# Reading a minibinder interface with PTRHD1

The target, the putative peptidyl-tRNA hydrolase PTRHD1 from mosquitoes (Culicidae): MAAKLYMYIIVNGEIAKTWPKGALIAQCCHAVACTFHLYGSDSEYSEYFNDLDNMHKVVLEAPDATKLLGLGEALQQGDIKHKVWIEQPENIPTCIAVKPYRKEVVQKYVKKFKLLS

The starting minibinder, 76 residues long: MKLVREVDFEDGDYSATAEVYLSPDGKDYFVNITARNENGTTYDGGAEPYDVDEEEKVSEDKLKDDMREFIAEIRQ

Modelled complex:
Amino acid sequence: MAAKLYMYIIVNGEIAKTWPKGALIAQCCHAVACTFHLYGSDSEYSEYFNDLDNMHKVVLEAPDATKLLGLGEALQQGDIKHKVWIEQPENIPTCIAVKPYRKEVVQKYVKKFKLLS
Amino acid sequence: MKLVREVDFEDGDYSATAEVYLSPDGKDYFVNITARNENGTTYDGGAEPYDVDEEEKVSEDKLKDDMREFIAEIRQ
Repeated sequence: MAAKLYMYIIVNGEIAKTWPKGALIAQCCHAVACTFHLYGSDSEYSEYFNDLDNMHKVVLEAPDATKLLGLGEALQQGDIKHKVWIEQPENIPTCIAVKPYRKEVVQKYVKKFKLLS
Repeated sequence: MKLVREVDFEDGDYSATAEVYLSPDGKDYFVNITARNENGTTYDGGAEPYDVDEEEKVSEDKLKDDMREFIAEIRQ
């Protein structure tokens, strides 16, 4: 059996507490769309989209912008394809979307972050 | 998300809790593990997704093994 692909989305926990839900959702949509734009030709995206009813996502929260940016650096150094969304004009890191991968590829980077609740 | 299972575990001076959430569409479990030591320090073990078809991966015995492993990692 082929293991599932997941998109990991990690939100800035401070904005999750203080911003309207619609604004937070738009940030995640930005990051997801951008990740597809940048990496959509990768074979994992073809596989991920092969079953449109089962595009699984894991949505986590980082405590603050510093931890979120630290994750972005770790993903970059590990060649894990992703997008850090920086909201303008405020220059606020709001979330990261990670390209679809099997969970074992990404889990070690996000192990300390809780489910967004 | 709906909490569908909660398992506590103790190992010496540490305790841990595993929570299993069911996604709104009913297709995924999410396992969240946290641990605490006697000094009040907490450790987050993160969240791990499983297919609902993988019931054995979220069984009480498996969750206790996972919590034991997490505590061992903390002690290093």

The target site combines nonpolar and aromatic side chains, including Tyr6, Val58 and Leu115, with many lysines, among them Lys4, Lys103 and Lys111. The binder meets it mainly through strands and loops.

All structures here are modeled, so every binding effect is a prediction rather than a measurement. Each design makes replacements in the incumbent, the best binder so far, and is compared with it.

## Ala47 to Arg

Binder Ala47, in a loop, rests against target Leu115, and its backbone hydrogen-bonds to target Gln107. How would you describe the impact of arginine here on binding?

Result: Negative, most likely. The model finds no reliable binding arrangement. Arginine may be too long for this spot.

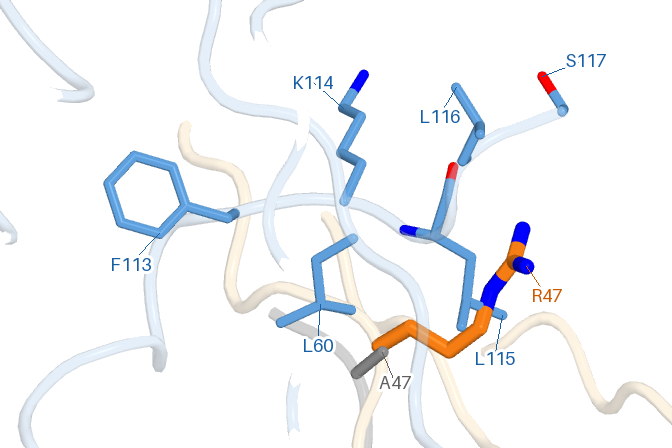
Ala47 to Arg laid onto the earlier pose, with the old side chain gray, the new one orange, and target residues, including Leu60 and Leu115, blue. These views use one predicted model apiece and draw its polar contacts as dashes; the text follows the consensus of the predictions, so the two can differ.

## Phe30 to Trp and Ala47 to Gln

Binder Phe30, on strand 3, meets target Val58 and shares target Leu115 with binder Ala47. If the incumbent acquires both replacements, which direction would binding move?

Result: Downward, most likely. The binder's placement becomes uncertain. Crowding near target Leu115 is plausible, though either replacement could be responsible.

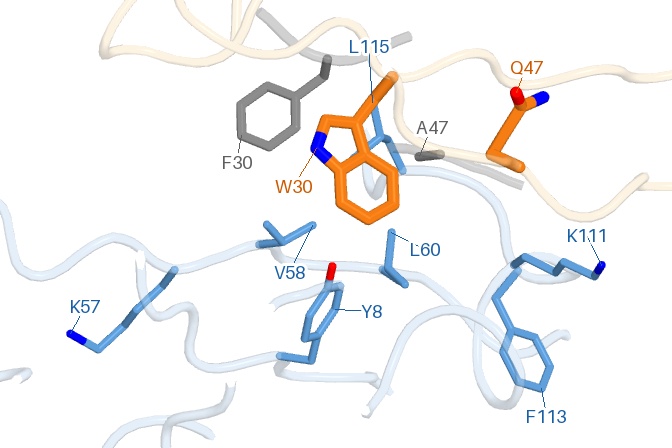
Phe30 to Trp and Ala47 to Gln, with target Val58, Leu60 and Leu115.

## Met1 to Ala

The binder's first residue also touches target Leu115. Is the alanine variant predicted to be the better binder?

Result: No, predicted comparable, and the incumbent stays. Alanine makes no lasting contact, suggesting that methionine contributes little.

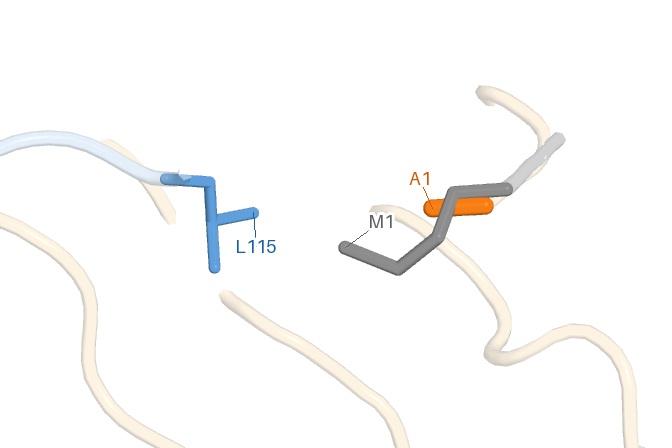
Met1 to Ala, with target Leu115.

## Asp51 to Tyr

Binder Asp51, on strand 5, forms a salt bridge with target Lys4. Can you tell me whether the tyrosine variant loses or gains affinity?

Result: It gains a great deal of predicted affinity and becomes the incumbent. Tyr51 lies against target Lys4, Tyr6 and His56, and hydrogen-bonds to the target's Leu5 backbone and, through its own backbone, to Tyr6. This broader fit probably outweighs the lost charge pair.

Elsewhere, binder Asp53 and Glu54 engage target Lys4, and binder Glu48 hydrogen-bonds to target Gln107. The binder gives up its Met1 contact, Asp28 salt bridge and Gly46 backbone hydrogen bond.

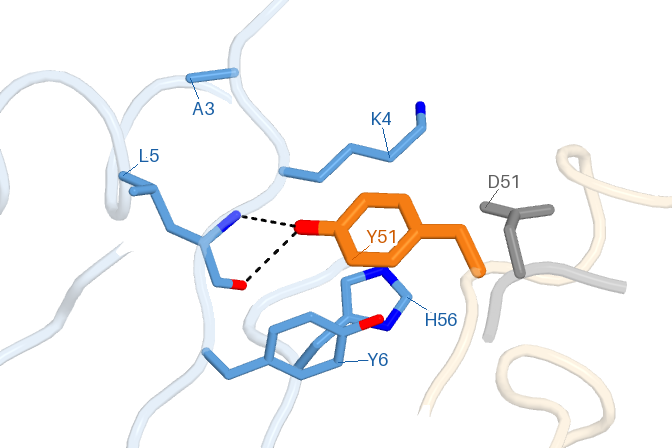
Asp51 to Tyr, with target Lys4, Leu5, Tyr6 and His56.

## Asp44 to Phe and Gly45 to Glu

These neighbors on binder strand 4 only graze target Lys114 and Lys111, respectively. How would you describe the impact of replacing both?

Result: Positive, most likely, and both carry forward. Phe44 lies against target Lys112 and Lys114, perhaps using their hydrocarbon stems, while Glu45 forms a salt bridge with target Lys111. Binder Gly46 regains its backbone bond, and binder Glu54 pairs with the charge of target Lys4. Neither replacement can take the credit alone.

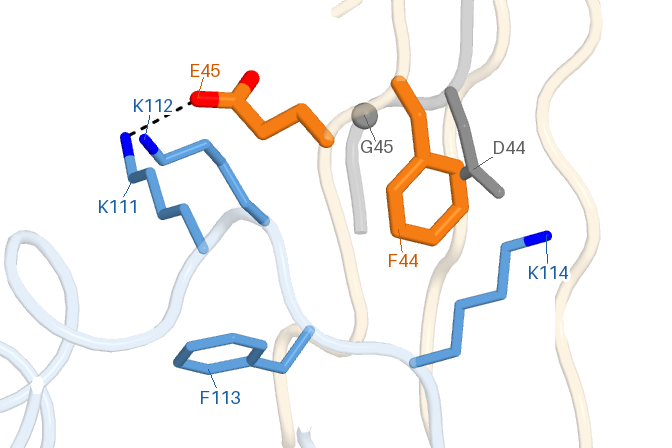
Asp44 to Phe and Gly45 to Glu, with target Lys111 through Lys114.

## Glu45 to Leu and Glu48 to Met

These binder glutamates form salt bridges with target Lys111 and Lys103, respectively, and Glu48 also bonds to target Gln107. Suppose both turn nonpolar: which way would binding move?

Result: Sharply downward, most likely. No convincing complex emerges, possibly because neither side chain can offset a lysine's charge.

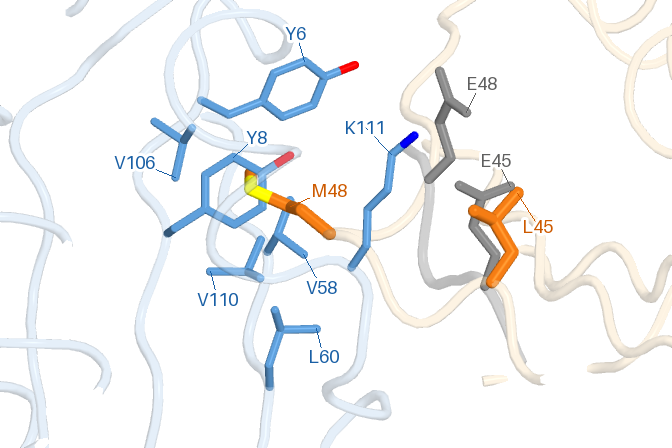
Glu45 to Leu and Glu48 to Met on the earlier pose, with target Tyr6, Val110 and Lys111.

## Asp28 to Glu and Tyr50 to Lys

Binder Asp28 hydrogen-bonds to target His56, while binder Tyr50 brushes target Tyr6 and Lys103. Is this variant predicted to bind better?

Result: No, predicted far worse. Its docking is unresolved. A longer acid could misplace the hydrogen bond, or the added lysine could repel the target's own.

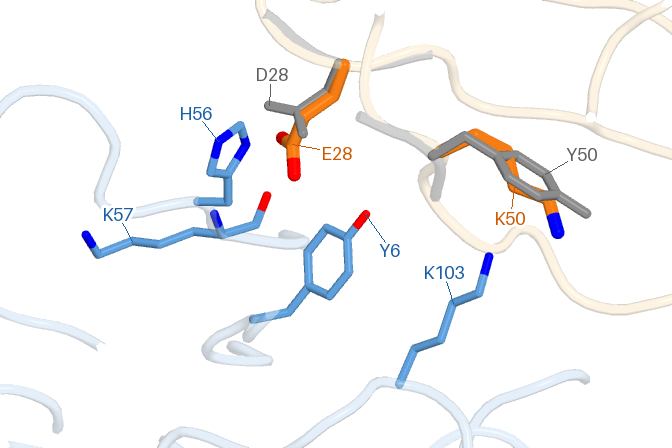
Asp28 to Glu and Tyr50 to Lys on the earlier pose, with target Tyr6, His56 and Lys103.

## Ala47 to Leu and Glu54 to Asp

In the binder's loops, Ala47 touches target Leu115 and Glu54 pairs with target Lys4. Could you say whether this design loses or gains affinity?

Result: It is predicted to lose heavily, with no dependable pose. Bulk at position 47 is again a suspect, although the shorter acid may also matter.

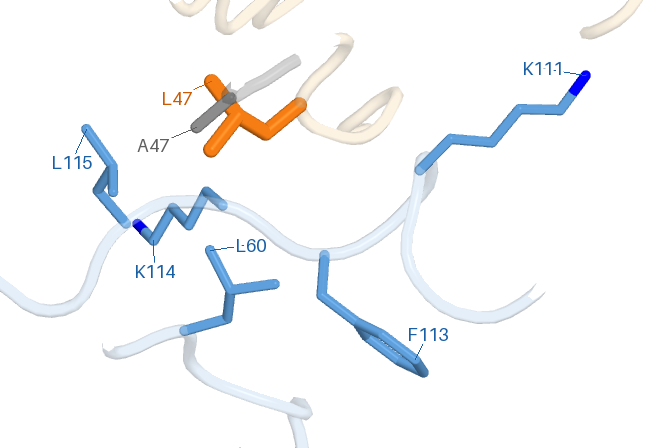
Ala47 to Leu, with target Leu60, Phe113 and Leu115.

## Asp28 to Gly and Glu45 to Gln

Binder Asp28 engages target His56, and binder Glu45 pairs with target Lys111. How would you describe the effect of removing both acids?

Result: Strongly negative, most likely. The model cannot place the binder securely, perhaps reflecting weaker attraction to a lysine-rich surface.

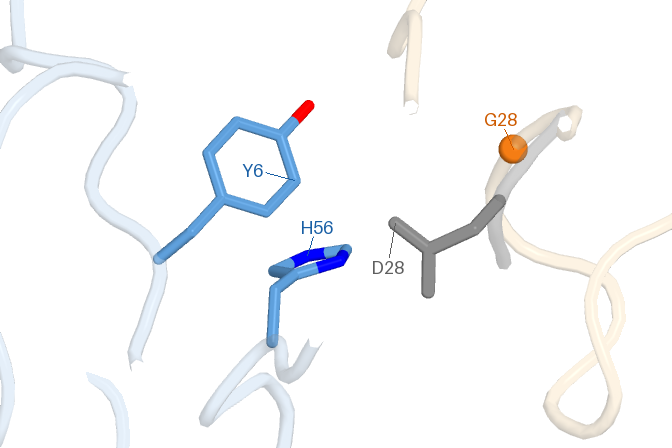
Asp28 to Gly on the earlier pose, with target Tyr6 and His56.

## Phe44 to Leu and Pro49 to Lys

Binder Phe44 meets target Lys112 and Lys114. Binder Pro49 nestles among target Tyr6, Val58 and Lys103, its backbone bonding to that lysine. With both replaced, where would binding go?

Result: Far downward, most likely. No clear binding mode remains. Lysine seems poorly suited to proline's largely nonpolar seat, but the lost aromatic ring may contribute.

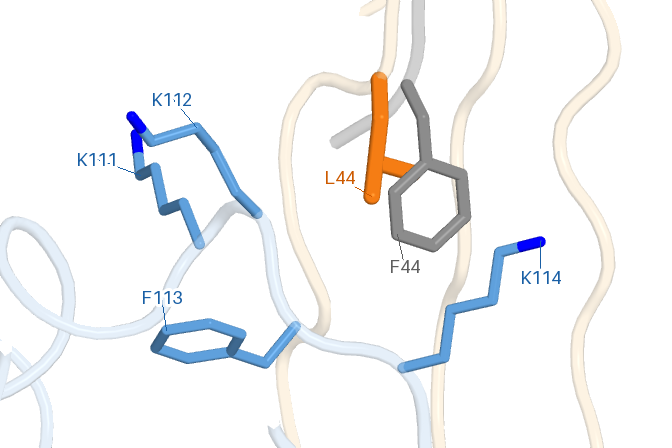
Phe44 to Leu on the earlier pose, with target Lys111 through Lys114.

## Ala47 to Ser and Asp53 to Glu

Binder Ala47 touches target Leu115, and binder Asp53 forms a salt bridge with target Lys4. Is this design predicted to be the better binder?

Result: No, predicted comparable, so neither replacement is kept. Ser47 retains the contact and hydrogen-bonds to the backbone of target Phe113 and Leu115, while Glu53 loses the salt bridge. Serine appears small enough to fit, and gains and losses may cancel.

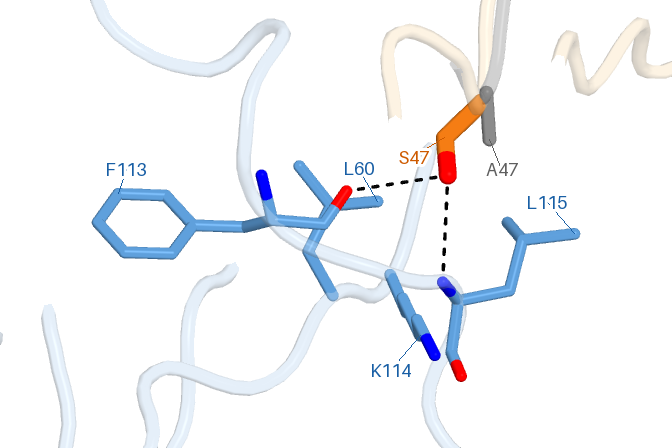
Ala47 to Ser, with target Phe113 and Leu115.

## Gly46 to Asn

Binder Gly46 bonds to target Lys111, backbone to backbone. Can you tell me whether the asparagine variant loses or gains affinity?

Result: Neither gain nor loss is predicted, and glycine stays. Asn46 keeps that bond and adds others to target Gln107 and the backbone of target Lys111 and Lys112. Binder Phe44 loses its lysine contacts, however, which may offset them.

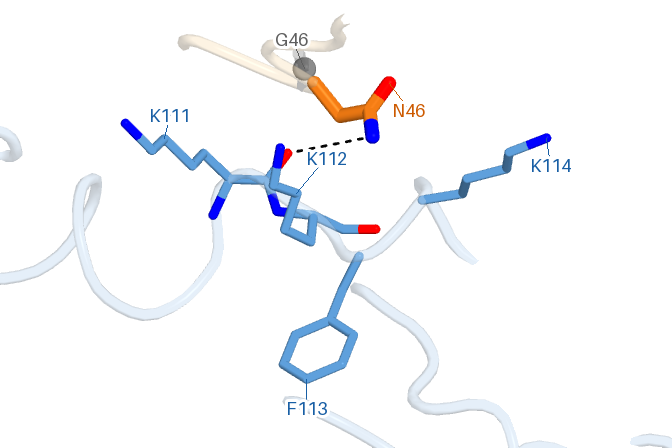
Gly46 to Asn, with target Lys111 through Lys114.

## Phe30 to Tyr

Binder Phe30 sits against target Val58 and Leu115. How would you describe the impact of adding a hydroxyl?

Result: Negligible, most likely, so phenylalanine remains. Tyr30 keeps both contacts and hydrogen-bonds to the backbone of target Lys57. That bond may only repay the cost of taking the hydroxyl out of water.

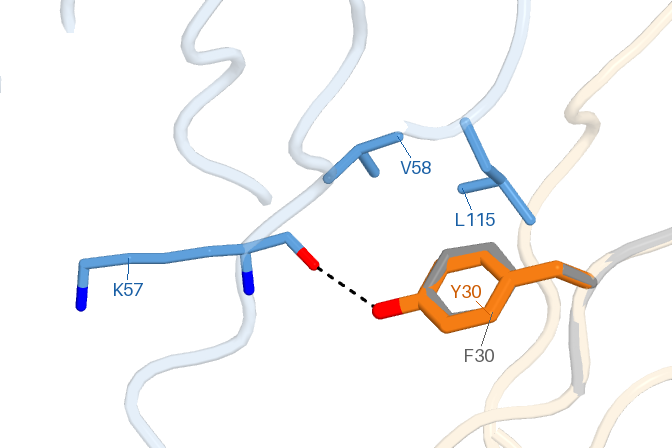
Phe30 to Tyr, with target Lys57, Val58 and Leu115.

## Glu48 to Phe

Binder Glu48, on strand 5, pairs with target Lys103 and hydrogen-bonds to target Gln107. If the incumbent acquires phenylalanine here, which way would binding move?

Result: Steeply downward, most likely. The modeled complex is unreliable. Like methionine earlier, phenylalanine cannot supply those polar interactions, which suggests that they matter.

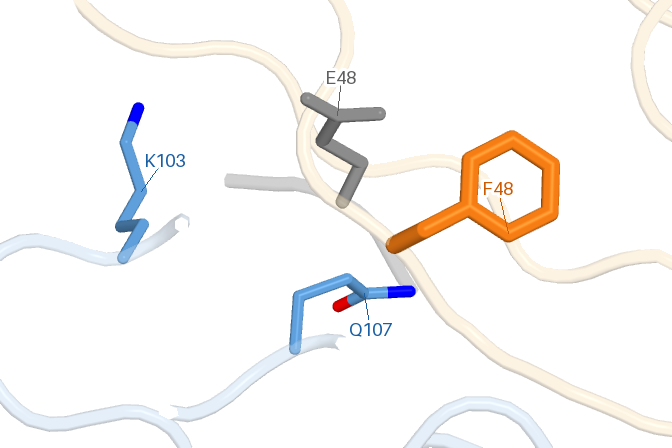
Glu48 to Phe, with target Lys103 and Gln107.

## Phe30 to Tyr and Gly46 to Asp

Binder Phe30 touches target Val58 and Leu115, while binder Gly46 holds the backbone of target Lys111. Is this combination predicted to bind better?

Result: No, predicted far worse, without a settled pose. Tyr30 alone is tolerated, so suspicion falls on Asp46 or the combination. Since asparagine also fits, the trouble may be negative charge beside the target's backbone carbonyls.

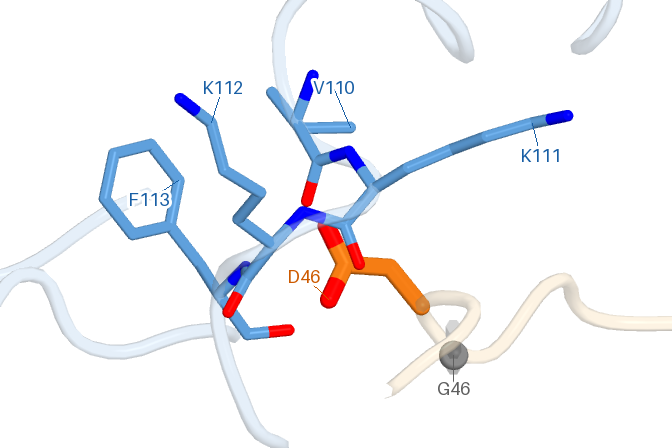
Gly46 to Asp on the earlier pose, with target Val110 through Phe113.

## Asn32 to Gln and Tyr50 to Phe

Binder Asn32, on strand 3, has no consistent partner, and binder Tyr50 only skims target Tyr6 and Lys103. Would you say this design loses or gains affinity?

Result: It gains predicted affinity and becomes the incumbent. Gln32 touches target Leu115 and hydrogen-bonds to its backbone, while Phe50 stays peripheral. Binder Tyr21 and Lys27 settle against target Leu115 and Asn54, respectively, although binder Glu45 releases target Lys111 and binder Tyr51 loses its bond to target Tyr6. Glutamine's extra reach may help, but neither replacement is tested alone.

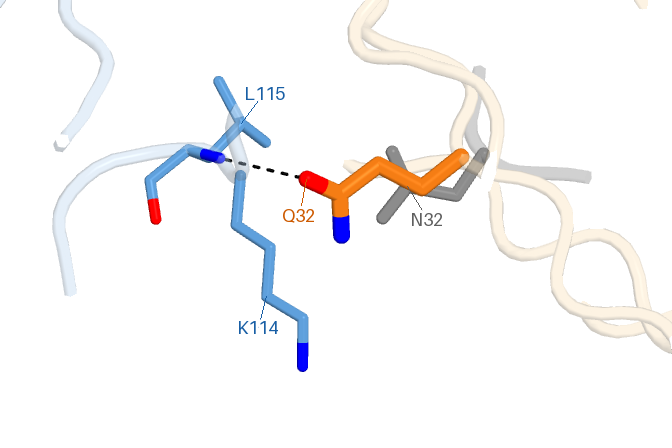
Asn32 to Gln, with target Lys114 and Leu115.

## Gln32 to Trp and Phe44 to Gln

Binder Gln32 holds target Leu115, and binder Phe44 now spans target Lys112, Phe113 and Lys114. How would you describe the impact of these replacements?

Result: Strongly negative, most likely. The binder's position is left in doubt. Tryptophan may disrupt the hydrogen bond, or glutamine may be a poor substitute for the ring's broad face.

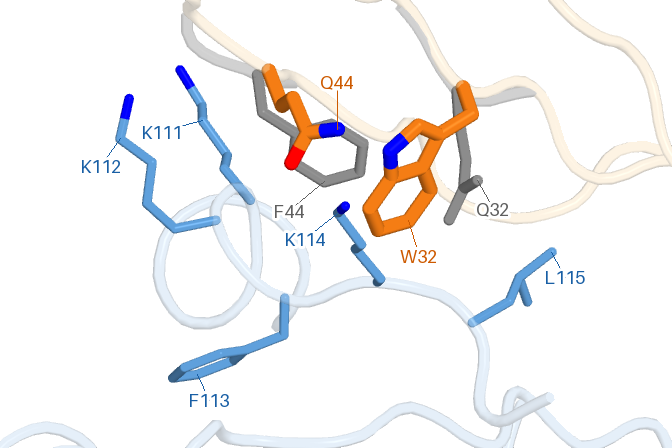
Gln32 to Trp and Phe44 to Gln on the earlier pose, with target Lys111 through Leu115.

## Glu54 to Trp

Binder Glu54 lies along target Lys4 and forms a salt bridge with it. With tryptophan here, which direction would binding move?

Result: Far downward, most likely. Trp54 still touches that lysine, and binder Tyr51 regains its bond to target Tyr6. The lost salt bridge may matter, but the contacts do not fully explain so large a drop.

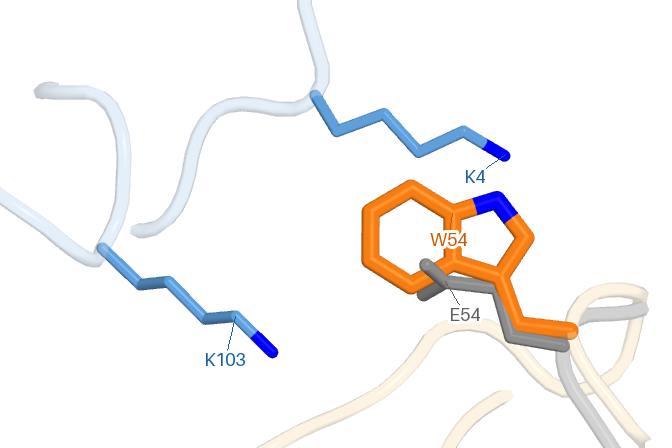
Glu54 to Trp, with target Lys4 and Lys103.

## Asp28 to Leu and Gly46 to Trp

Binder Asp28 hydrogen-bonds to target His56, and binder Gly46 to the backbone of target Lys111. Is this variant predicted to be the better binder?

Result: No, predicted far worse, with no trustworthy arrangement. Leucine cannot make aspartate's hydrogen bond, and tryptophan may crowd the loop; either could account for the loss.

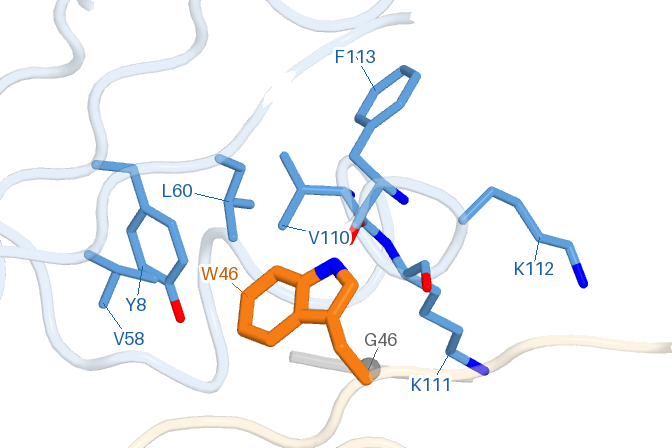
Gly46 to Trp on the earlier pose, with target Tyr8, Leu60, Val110 and Lys111.

## What this target wants

The best design, predicted to bind far better than the start, carries Asn32 to Gln, Asp44 to Phe, Gly45 to Glu, Tyr50 to Phe and Asp51 to Tyr.

Its sequence: MKLVREVDFEDGDYSATAEVYLSPDGKDYFVQITARNENGTTYFEGAEPFYVDEEEKVSEDKLKDDMREFIAEIRQ

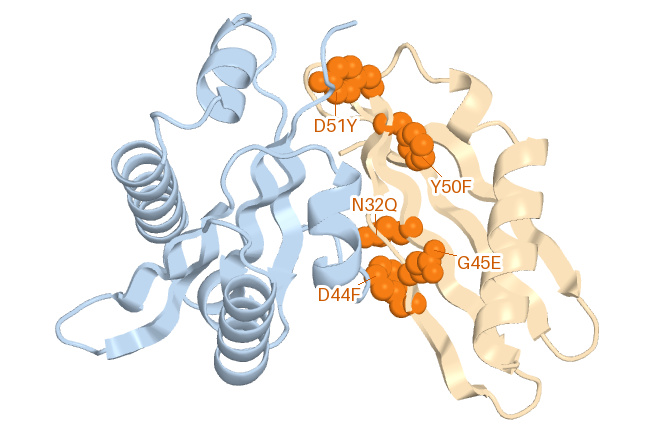
The final complex, with the target pale blue, the binder pale orange and side chains that differ from the start as orange spheres.

The predictions favor rings on the binder: Tyr51 against target Lys4, Tyr6 and His56, the clearest single gain; Phe44 along target Lys112 through Lys114; phenylalanine or tyrosine at 30 over target Val58 and Leu115; and Pro49 beside target Tyr6. They also favor binder Glu48 and Glu54 facing target Lys103 and Lys4, with binder Asp28 and Gln32 bonding to target His56 and the Leu115 backbone. The evidence for positions 28, 32, 44 and 49 comes only from paired replacements.

In the binder's loop, the predictions favor glycine or asparagine at 46 and alanine or serine at 47. They argue against bulk at 47, an acid at 46 and nonpolar substitutes for Glu48 or Glu54, and they suggest that extra hydrogen bonds alone need not improve binding.